The target is the small ribosomal subunit protein eS24 from Methanosarcinales: MDINITEDKNNALLNRREVKFAATFEGATPSRIDVKNRLAAMLNVPLELVILQKFDNSYGMSAAEGYAKIYEDADRMKVVEKEYVLKRNELPEPEVEEEASEEAEAAEDSE

The starting binder is an antibody Fv, numbered sequentially along each chain: VH: QVQLQESGAELVRPGASVKLSCKASGYTYTFYFMNWVKQRPGQGLEWIGNIVILYAIANYNQKFKDKATLTVDKSSNTAYIQLSSPTSEDSAVYYCTRTYSKEDYWGQGTTLTVSA VL: DIQLTQSPALMSASPGEKVTMTCSASSSVMWMYWYQQKPRSSPKPWIYLASKLYSGVPARFSGSGSGTSYSLTISSMEAEDAATYYCQQISFGSATFGGGTKLELK

Computed backbone of the complex, before any changes:
Amino acid sequence: MDINITEDKNNALLNRREVKFAATFEGATPSRIDVKNRLAAMLNVPLELVILQKFDNSYGMSAAEGYAKIYEDADRMKVVEKEYVLKRNELPEPEVEEEASEEAEAAEDSE
Amino acid sequence: QVQLQESGAELVRPGASVKLSCKASGYTYTFYFMNWVKQRPGQGLEWIGNIVILYAIANYNQKFKDKATLTVDKSSNTAYIQLSSPTSEDSAVYYCTRTYSKEDYWGQGTTLTVSA
Amino acid sequence: DIQLTQSPALMSASPGEKVTMTCSASSSVMWMYWYQQKPRSSPKPWIYLASKLYSGVPARFSGSGSGTSYSLTISSMEAEDAATYYCQQISFGSATFGGGTKLELK
Repeated sequence: MDINITEDKNNALLNRREVKFAATFEGATPSRIDVKNRLAAMLNVPLELVILQKFDNSYGMSAAEGYAKIYEDADRMKVVEKEYVLKRNELPEPEVEEEASEEAEAAEDSE
Repeated sequence: QVQLQESGAELVRPGASVKLSCKASGYTYTFYFMNWVKQRPGQGLEWIGNIVILYAIANYNQKFKDKATLTVDKSSNTAYIQLSSPTSEDSAVYYCTRTYSKEDYWGQGTTLTVSA
Repeated sequence: DIQLTQSPALMSASPGEKVTMTCSASSSVMWMYWYQQKPRSSPKPWIYLASKLYSGVPARFSGSGSGTSYSLTISSMEAEDAATYYCQQISFGSATFGGGTKLELK
């Protein structure tokens, strides 16, 4: 999976970085946790402060577009973000082995 | 509180692989990247790379990608840097750091000496 | 990669003098960090996100800048401020340090 950052903005009012990106991949669409992991590693930011807001497949293509928010700290993130967004972005406990695949040794974000 | 405790000073011969450690304490579960930084005597700071302890995903400065290998032990919350085929150029203090926003933690540094 | 150039490499200041040092980036960066390092000690966090002081840093210190140009200022030099100061940026899977500014007491 290759990620290309298309916009990278600092939002001083909300104390967060706002990132738009495009992803290309081979085969099945990557999971949201795989995307978060790759994006966090690419940007050298803490995974727990990354909110993946959107990740939309291009219909019939191995490509997707996404929007993520990266907060300065957890307190600010919890004040600004709506609860359903926070819940959808929760990181699983670290006991995860894998899963349907070995990539990123990722914990599922959705469950 | 997060604390970073590095392994003790090392003296190695050229070519003998060496592995330095950095134990993080303060919580059993972290999503922050542990960074490794090199400082040769009288020189500035160089970033080697980082690794997230939970997922063992590493990123490297291109300059160090054939020199350094970053690993973790999740059960002990410890990060490692292994230096391949050390030379005198690798003699330095090696720091582990965890930096983001208002949170910044540095280990005490590990002095590596590669004898001629 | 983004390169950070600190100027001057070496400077002196008398007690009470205002000190300003700079950090220039080869391309626009966000979240600049500054560190103070004294001989035989590890670097100490000093300024984060370009302008915010870490806990315990004296109020005479300030940071400013955006884009490609950043600075650290000491409003009134104290003897304890003699040290080497490094700027750092973290972007796109990379972290870069400047070469440092050594500040000596005159």

The site centres on the target's helix from Ile33 to Leu43 and the stretch that follows, through Leu49. VH covers much of this and reaches a neighbouring loop at Tyr71 and Glu72, while VL meets Ile5, Met42 and Leu43. Binder residues carry a VH or VL label here, and the rest belong to the target. All structures and outcomes are computed, and none has been checked by experiment.

Round one changes VH tyrosine 55 to leucine and VH tyrosine 100 to tryptophan. The first tyrosine rests on Asn37 and Leu47. The second lies against Val45, Pro46, Leu49 and Glu72 and hydrogen-bonds to the backbone of Tyr71. The result is a predicted loss, so the starting sequence remains the working design. The variant has no reliable pose. Tryptophan is bulkier and lacks tyrosine's hydroxyl, but either change could be responsible.

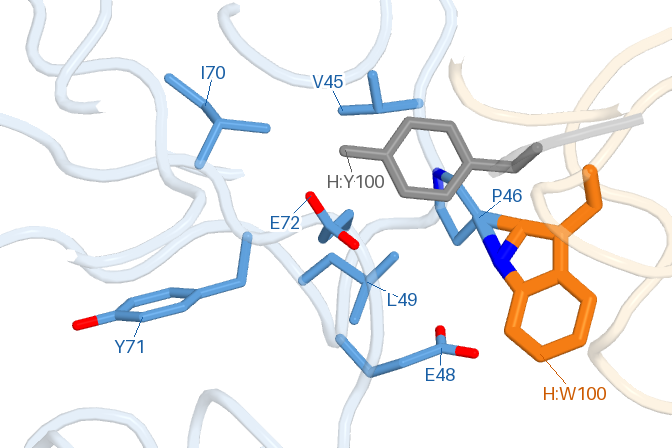
VH tyrosine 100 to tryptophan near Pro46, Leu49 and Tyr71, with the old side chain gray, the new one orange and target residues blue. Only one of the repeated predictions is pictured each time, with dashes for its possible hydrogen bonds; the text goes by what most predictions agree on, which may be fewer bonds.

Round two takes VH tyrosine 29 to phenylalanine and VH isoleucine 57 to glutamate. The old residues touch Pro94 and Asn37, respectively. This variant is expected to be a stronger binder and becomes the working design. VH Glu57 lies along Asn37, Arg38 and Ala41, forming a salt bridge with Arg38. VH Phe29 makes no lasting contact, but VH Thr28 takes over at Pro94, and VH Phe31 and Tyr32 gain hydrogen bonds to Glu48. The charge pairing may help, though its share is unknown.

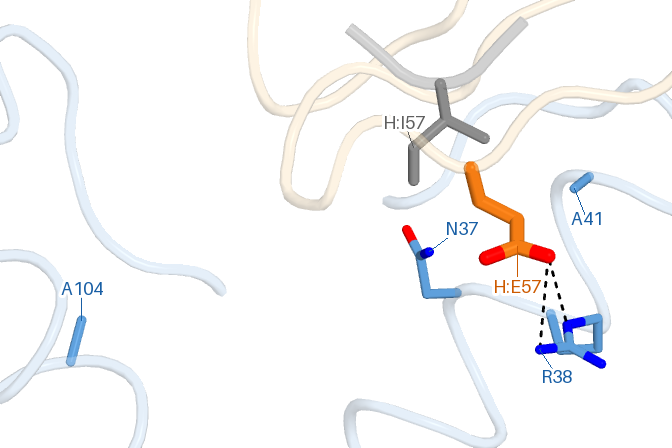
VH isoleucine 57 to glutamate, with Asn37, Arg38 and Ala41.

Round three changes only VH tyrosine 100 to threonine, replacing the ring that spans Val45, Pro46, Leu49, Tyr71 and Glu72. A large predicted loss follows, and the change is dropped. No dependable pose emerges. Threonine has a hydroxyl too, but is probably too short to cover this patch or reach the Tyr71 backbone.

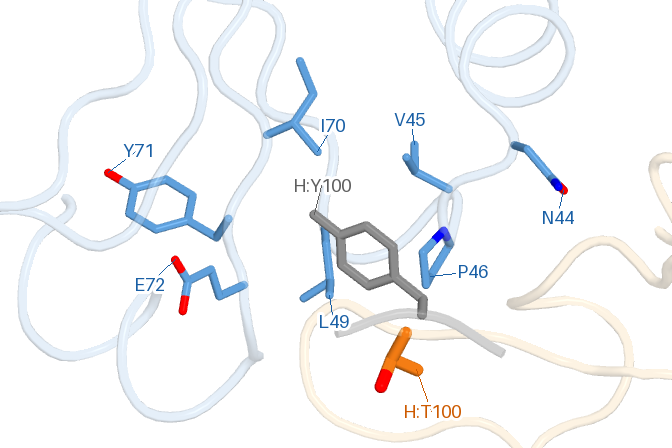
VH tyrosine 100 to threonine, overlaid on the earlier pose beside Val45, Pro46, Leu49 and Tyr71.

Round four pairs VH tyrosine 32 to leucine with VL alanine 95 to glycine. The tyrosine sits on Pro46 and hydrogen-bonds to Glu48, while the alanine just grazes Asn44. The pair is expected to make a much weaker binder and is set aside. Its position on the target is uncertain. Leucine cannot supply that hydrogen bond, and glycine may loosen its loop, so both are suspects.

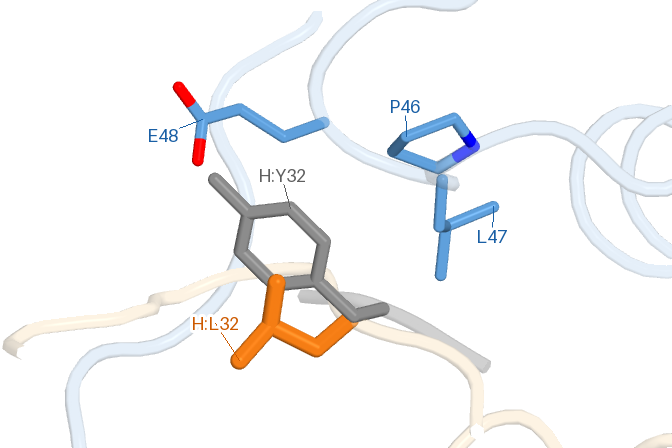
VH tyrosine 32 to leucine, overlaid on the earlier pose with Pro46, Leu47 and Glu48.

In round five, the changes are VH tyrosine 100 to histidine and VH serine 101 to histidine. The tyrosine holds its broad patch, and the serine touches Glu72 and hydrogen-bonds to its backbone. Predicted binding weakens, and neither is kept. VH His100 reaches only Pro46 and Leu49, and VH His101 still touches Glu72. Both hydrogen bonds to that loop disappear, as do those to Glu48. The smaller ring seems an incomplete substitute for tyrosine.

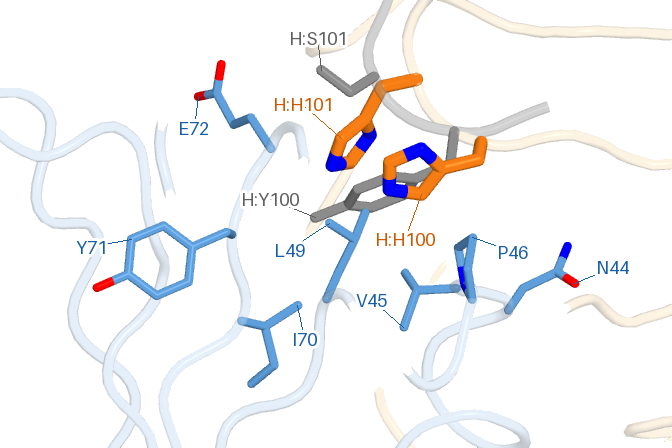
VH tyrosine 100 to histidine and VH serine 101 to histidine, with Pro46, Leu49, Tyr71 and Glu72.

Round six tries VH valine 52 to leucine and VL phenylalanine 92 to asparagine. The valine nestles against Ala40, Ala41 and Leu47, and the phenylalanine against Ile5 and Leu43. The predicted loss is large, leaving the working design unchanged. The variant cannot be placed with confidence. Leucine might crowd a close fit against the helix, or polar asparagine might suit its greasy neighbours poorly.

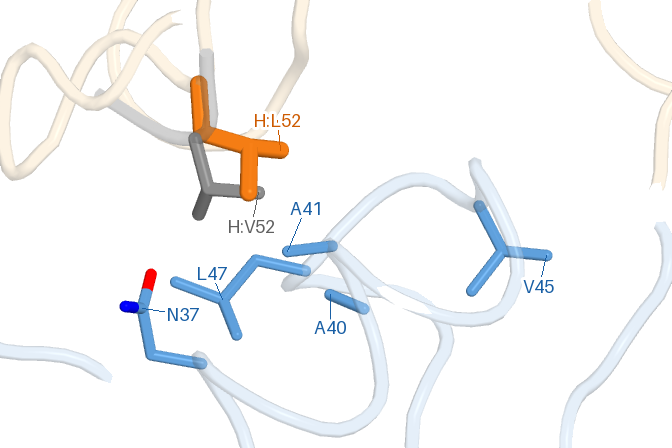
VH valine 52 to leucine, with Ala40, Ala41 and Leu47.

Round seven combines VH threonine 28 to phenylalanine, at the Pro94 contact, with VH tyrosine 55 to threonine, where the ring now lies on Ile33 and Asn37. A much weaker binder is expected, and both are discarded. With no trustworthy pose, it is unclear whether added bulk at one position or lost reach at the other matters more.

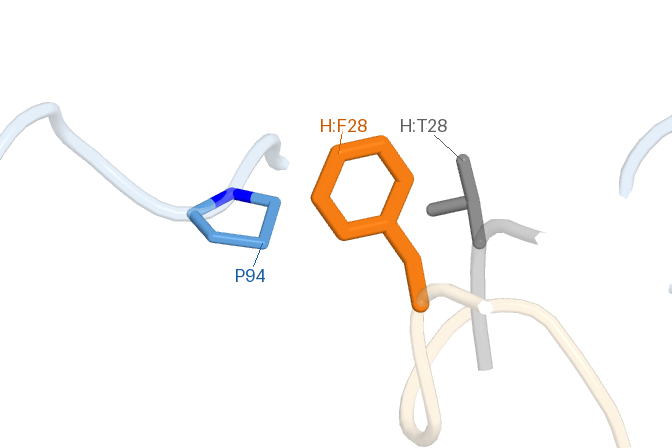
VH threonine 28 to phenylalanine, with Pro94.

Round eight changes VH tyrosine 55 to arginine and VL glycine 93 to methionine. The tyrosine touches Ile33 and Asn37, and the glycine shares a backbone hydrogen bond with Met42. Together they bring a predicted gain and enter the working design. VH Arg55 forms a salt bridge with Asp34 and both touches and hydrogen-bonds to Asn37. VL Met93 keeps the backbone bond and adds packing against Met42. Either addition could offset the contacts that fade elsewhere, including VH Ser101's hydrogen bond to Glu72.

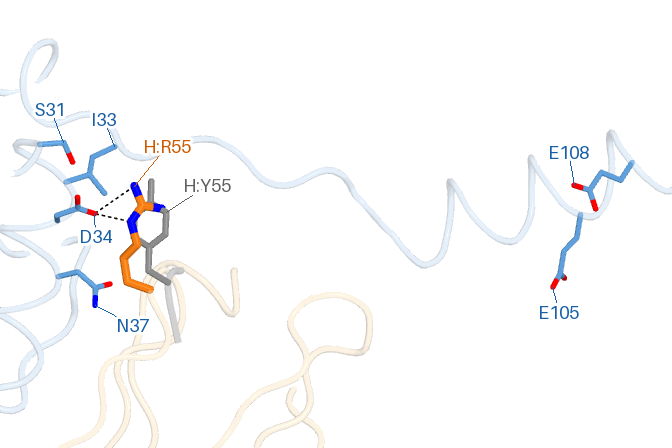
VH tyrosine 55 to arginine, with Ile33, Asp34 and Asn37.

Round nine makes one change, VL phenylalanine 92 to leucine, where the ring currently touches Ile5. The variant is expected to be a stronger binder, and it is carried forward. VL Leu92 keeps Ile5 and also reaches Met42. A smaller, branched hydrophobic side chain apparently fits between the two better than a flat ring.

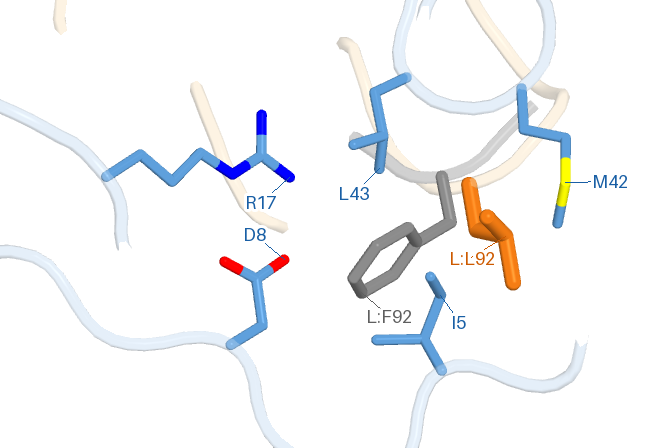
VL phenylalanine 92 to leucine, with Ile5, Met42 and Leu43.

Round ten takes VH glutamate 57 to tyrosine and VL leucine 92 to methionine. The glutamate touches Ala41 and pairs with Arg38, and the leucine touches Ile5 and Met42. Predicted binding is about level, so the working design stands. VH Tyr57 lies on Arg38 and Ala41 without a salt bridge, VL Met92 touches only Ile5, and VH Asn59 loses its hydrogen bonds to the helix. The contacts don't explain the tie, but it suggests this salt bridge is dispensable.

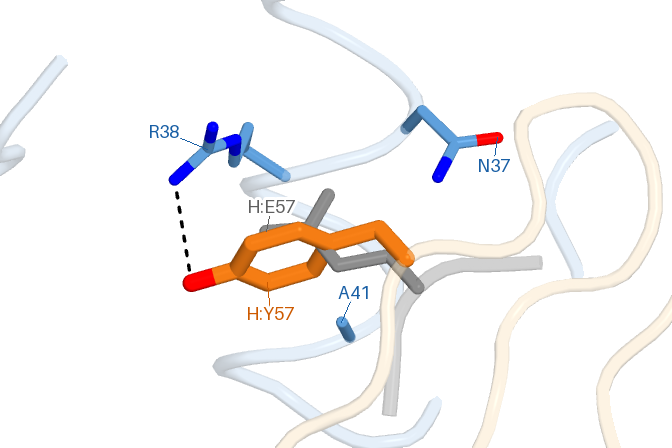
VH glutamate 57 to tyrosine, with Asn37, Arg38 and Ala41.

Round eleven tries VH phenylalanine 31 to isoleucine and VL serine 91 to tyrosine. The phenylalanine leans on Glu48 and Leu91 and makes backbone hydrogen bonds with Leu47 and Glu48, while the serine only brushes Met42. This is a large predicted loss and goes no further. The binder shifts: VH Ile31 now meets Asn37 and Pro92, and VL Tyr91 touches Leu43 and hydrogen-bonds to Asp8. The new contacts apparently cannot replace the backbone pairing, the packing of VH Tyr32 and Phe33 on Pro46, and VH Asn50's bond to Asn44.

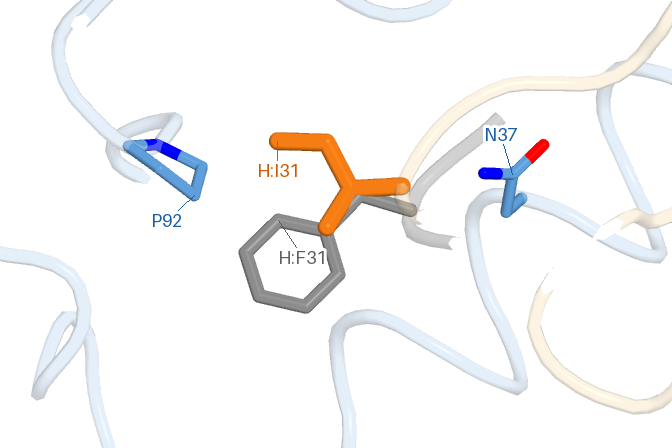
VH phenylalanine 31 to isoleucine near Asn37 and Pro92, with the old binder overlaid on the new pose.

Round twelve changes VL tryptophan 31 to tyrosine and VL alanine 95 to valine, residues that scarcely reach Arg17 and Asn44, respectively. The outcome is a predicted gain, and both join the working design. The new side chains remain just as peripheral, and VH Glu57 loses its contact with Ala41, so the contacts offer no explanation.

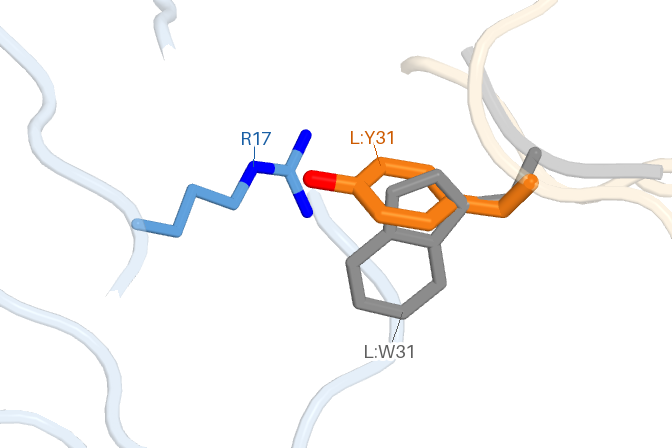
VL tryptophan 31 to tyrosine, with Arg17.

Round thirteen changes VH tyrosine 100 to leucine alone, at the patch running from Val45 to Glu72. The variant is expected to be a far weaker binder and is not kept. VH Leu100 finds no stable contact, and VH Asn50 and Asn59 lose their hydrogen bonds to the Ala41 backbone. Hydrophobic character alone seems insufficient without tyrosine's shape and hydrogen bond.

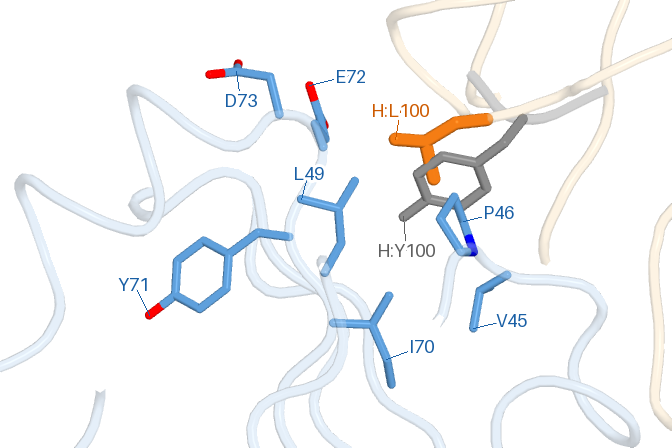
VH tyrosine 100 to leucine, with Val45, Pro46, Leu49, Tyr71 and Glu72.

Round fourteen takes VH arginine 55 to tyrosine and VL tyrosine 31 to tryptophan, both starting residues. The arginine engages Ile33, Asp34 and Asn37, while the VL tyrosine skims Arg17. A predicted loss leaves the working design in place. VH Tyr55 still covers Ile33 and Asn37 but lacks the salt bridge and hydrogen bond, and VL Trp31 hardly meets Arg17. This points to the arginine's value without isolating it.

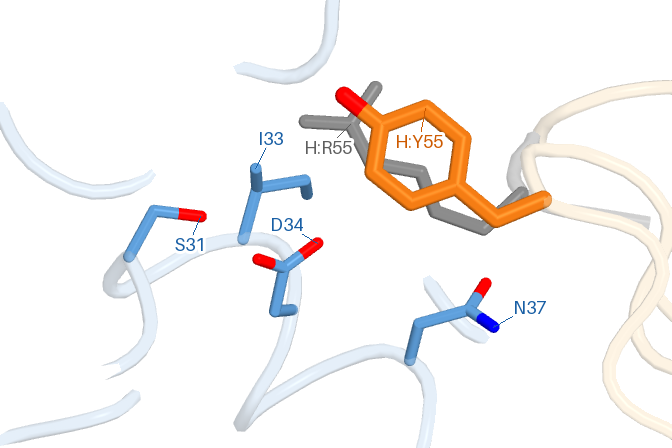
VH arginine 55 to tyrosine, with Ile33, Asp34 and Asn37.

Round fifteen pairs VH phenylalanine 33 to arginine with VH arginine 55 to phenylalanine. The old ring lies across Asn44, Val45 and Pro46, and the old arginine holds Asp34 and touches Ile33 and Asn37. Predicted binding falls sharply, and the pair is rejected. No convincing pose is found. Placing a charge against a largely nonpolar patch and removing the partner of Asp34 could both be costly.

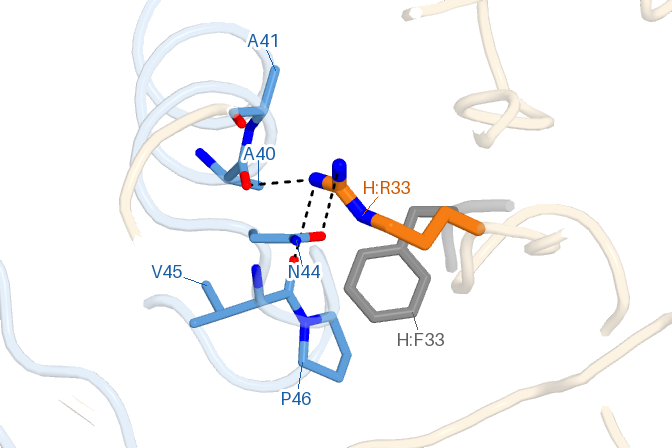
VH phenylalanine 33 to arginine, with Asn44, Val45 and Pro46.

The best design overall comes from round twelve. It carries VH Phe29, Arg55 and Glu57 with VL Tyr31, Leu92, Met93 and Val95, has a confidently modelled interface, and is expected to be a much stronger binder than the start: VH: QVQLQESGAELVRPGASVKLSCKASGYTFTFYFMNWVKQRPGQGLEWIGNIVILRAEANYNQKFKDKATLTVDKSSNTAYIQLSSPTSEDSAVYYCTRTYSKEDYWGQGTTLTVSA VL: DIQLTQSPALMSASPGEKVTMTCSASSSVMYMYWYQQKPRSSPKPWIYLASKLYSGVPARFSGSGSGTSYSLTISSMEAEDAATYYCQQISLMSVTFGGGTKLELK

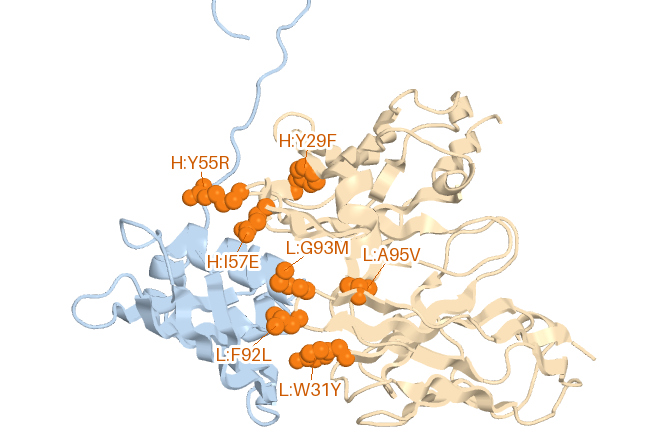
The whole final complex, with the target pale blue, the binder pale orange and side chains that differ from the start as orange spheres.

For this target, the predictions most clearly favor tyrosine at VH 100, covering Val45, Pro46 and Leu49 while hydrogen-bonding to the Tyr71 backbone. They also favor keeping aromatics at VH 31 to 33 along Asn44 to Glu48, and compact VH Val52 against the helix, though these were varied only in pairs. VH Asn35, Asn50 and Asn59, never varied, supply hydrogen bonds around Ala41 and Asn44.

Along the helix, the predictions favor arginine at VH 55 opposite Asp34, while VH 57 appears to accept glutamate or tyrosine beside Arg38. Near Ile5 and Met42 they favor flexible hydrophobic side chains: leucine at VL 92 and, less certainly, methionine at VL 93. They argue against replacing VH Tyr100, putting polar or charged groups on the nonpolar patches, and chasing new edge contacts at the expense of the hold on Asn44 to Glu48.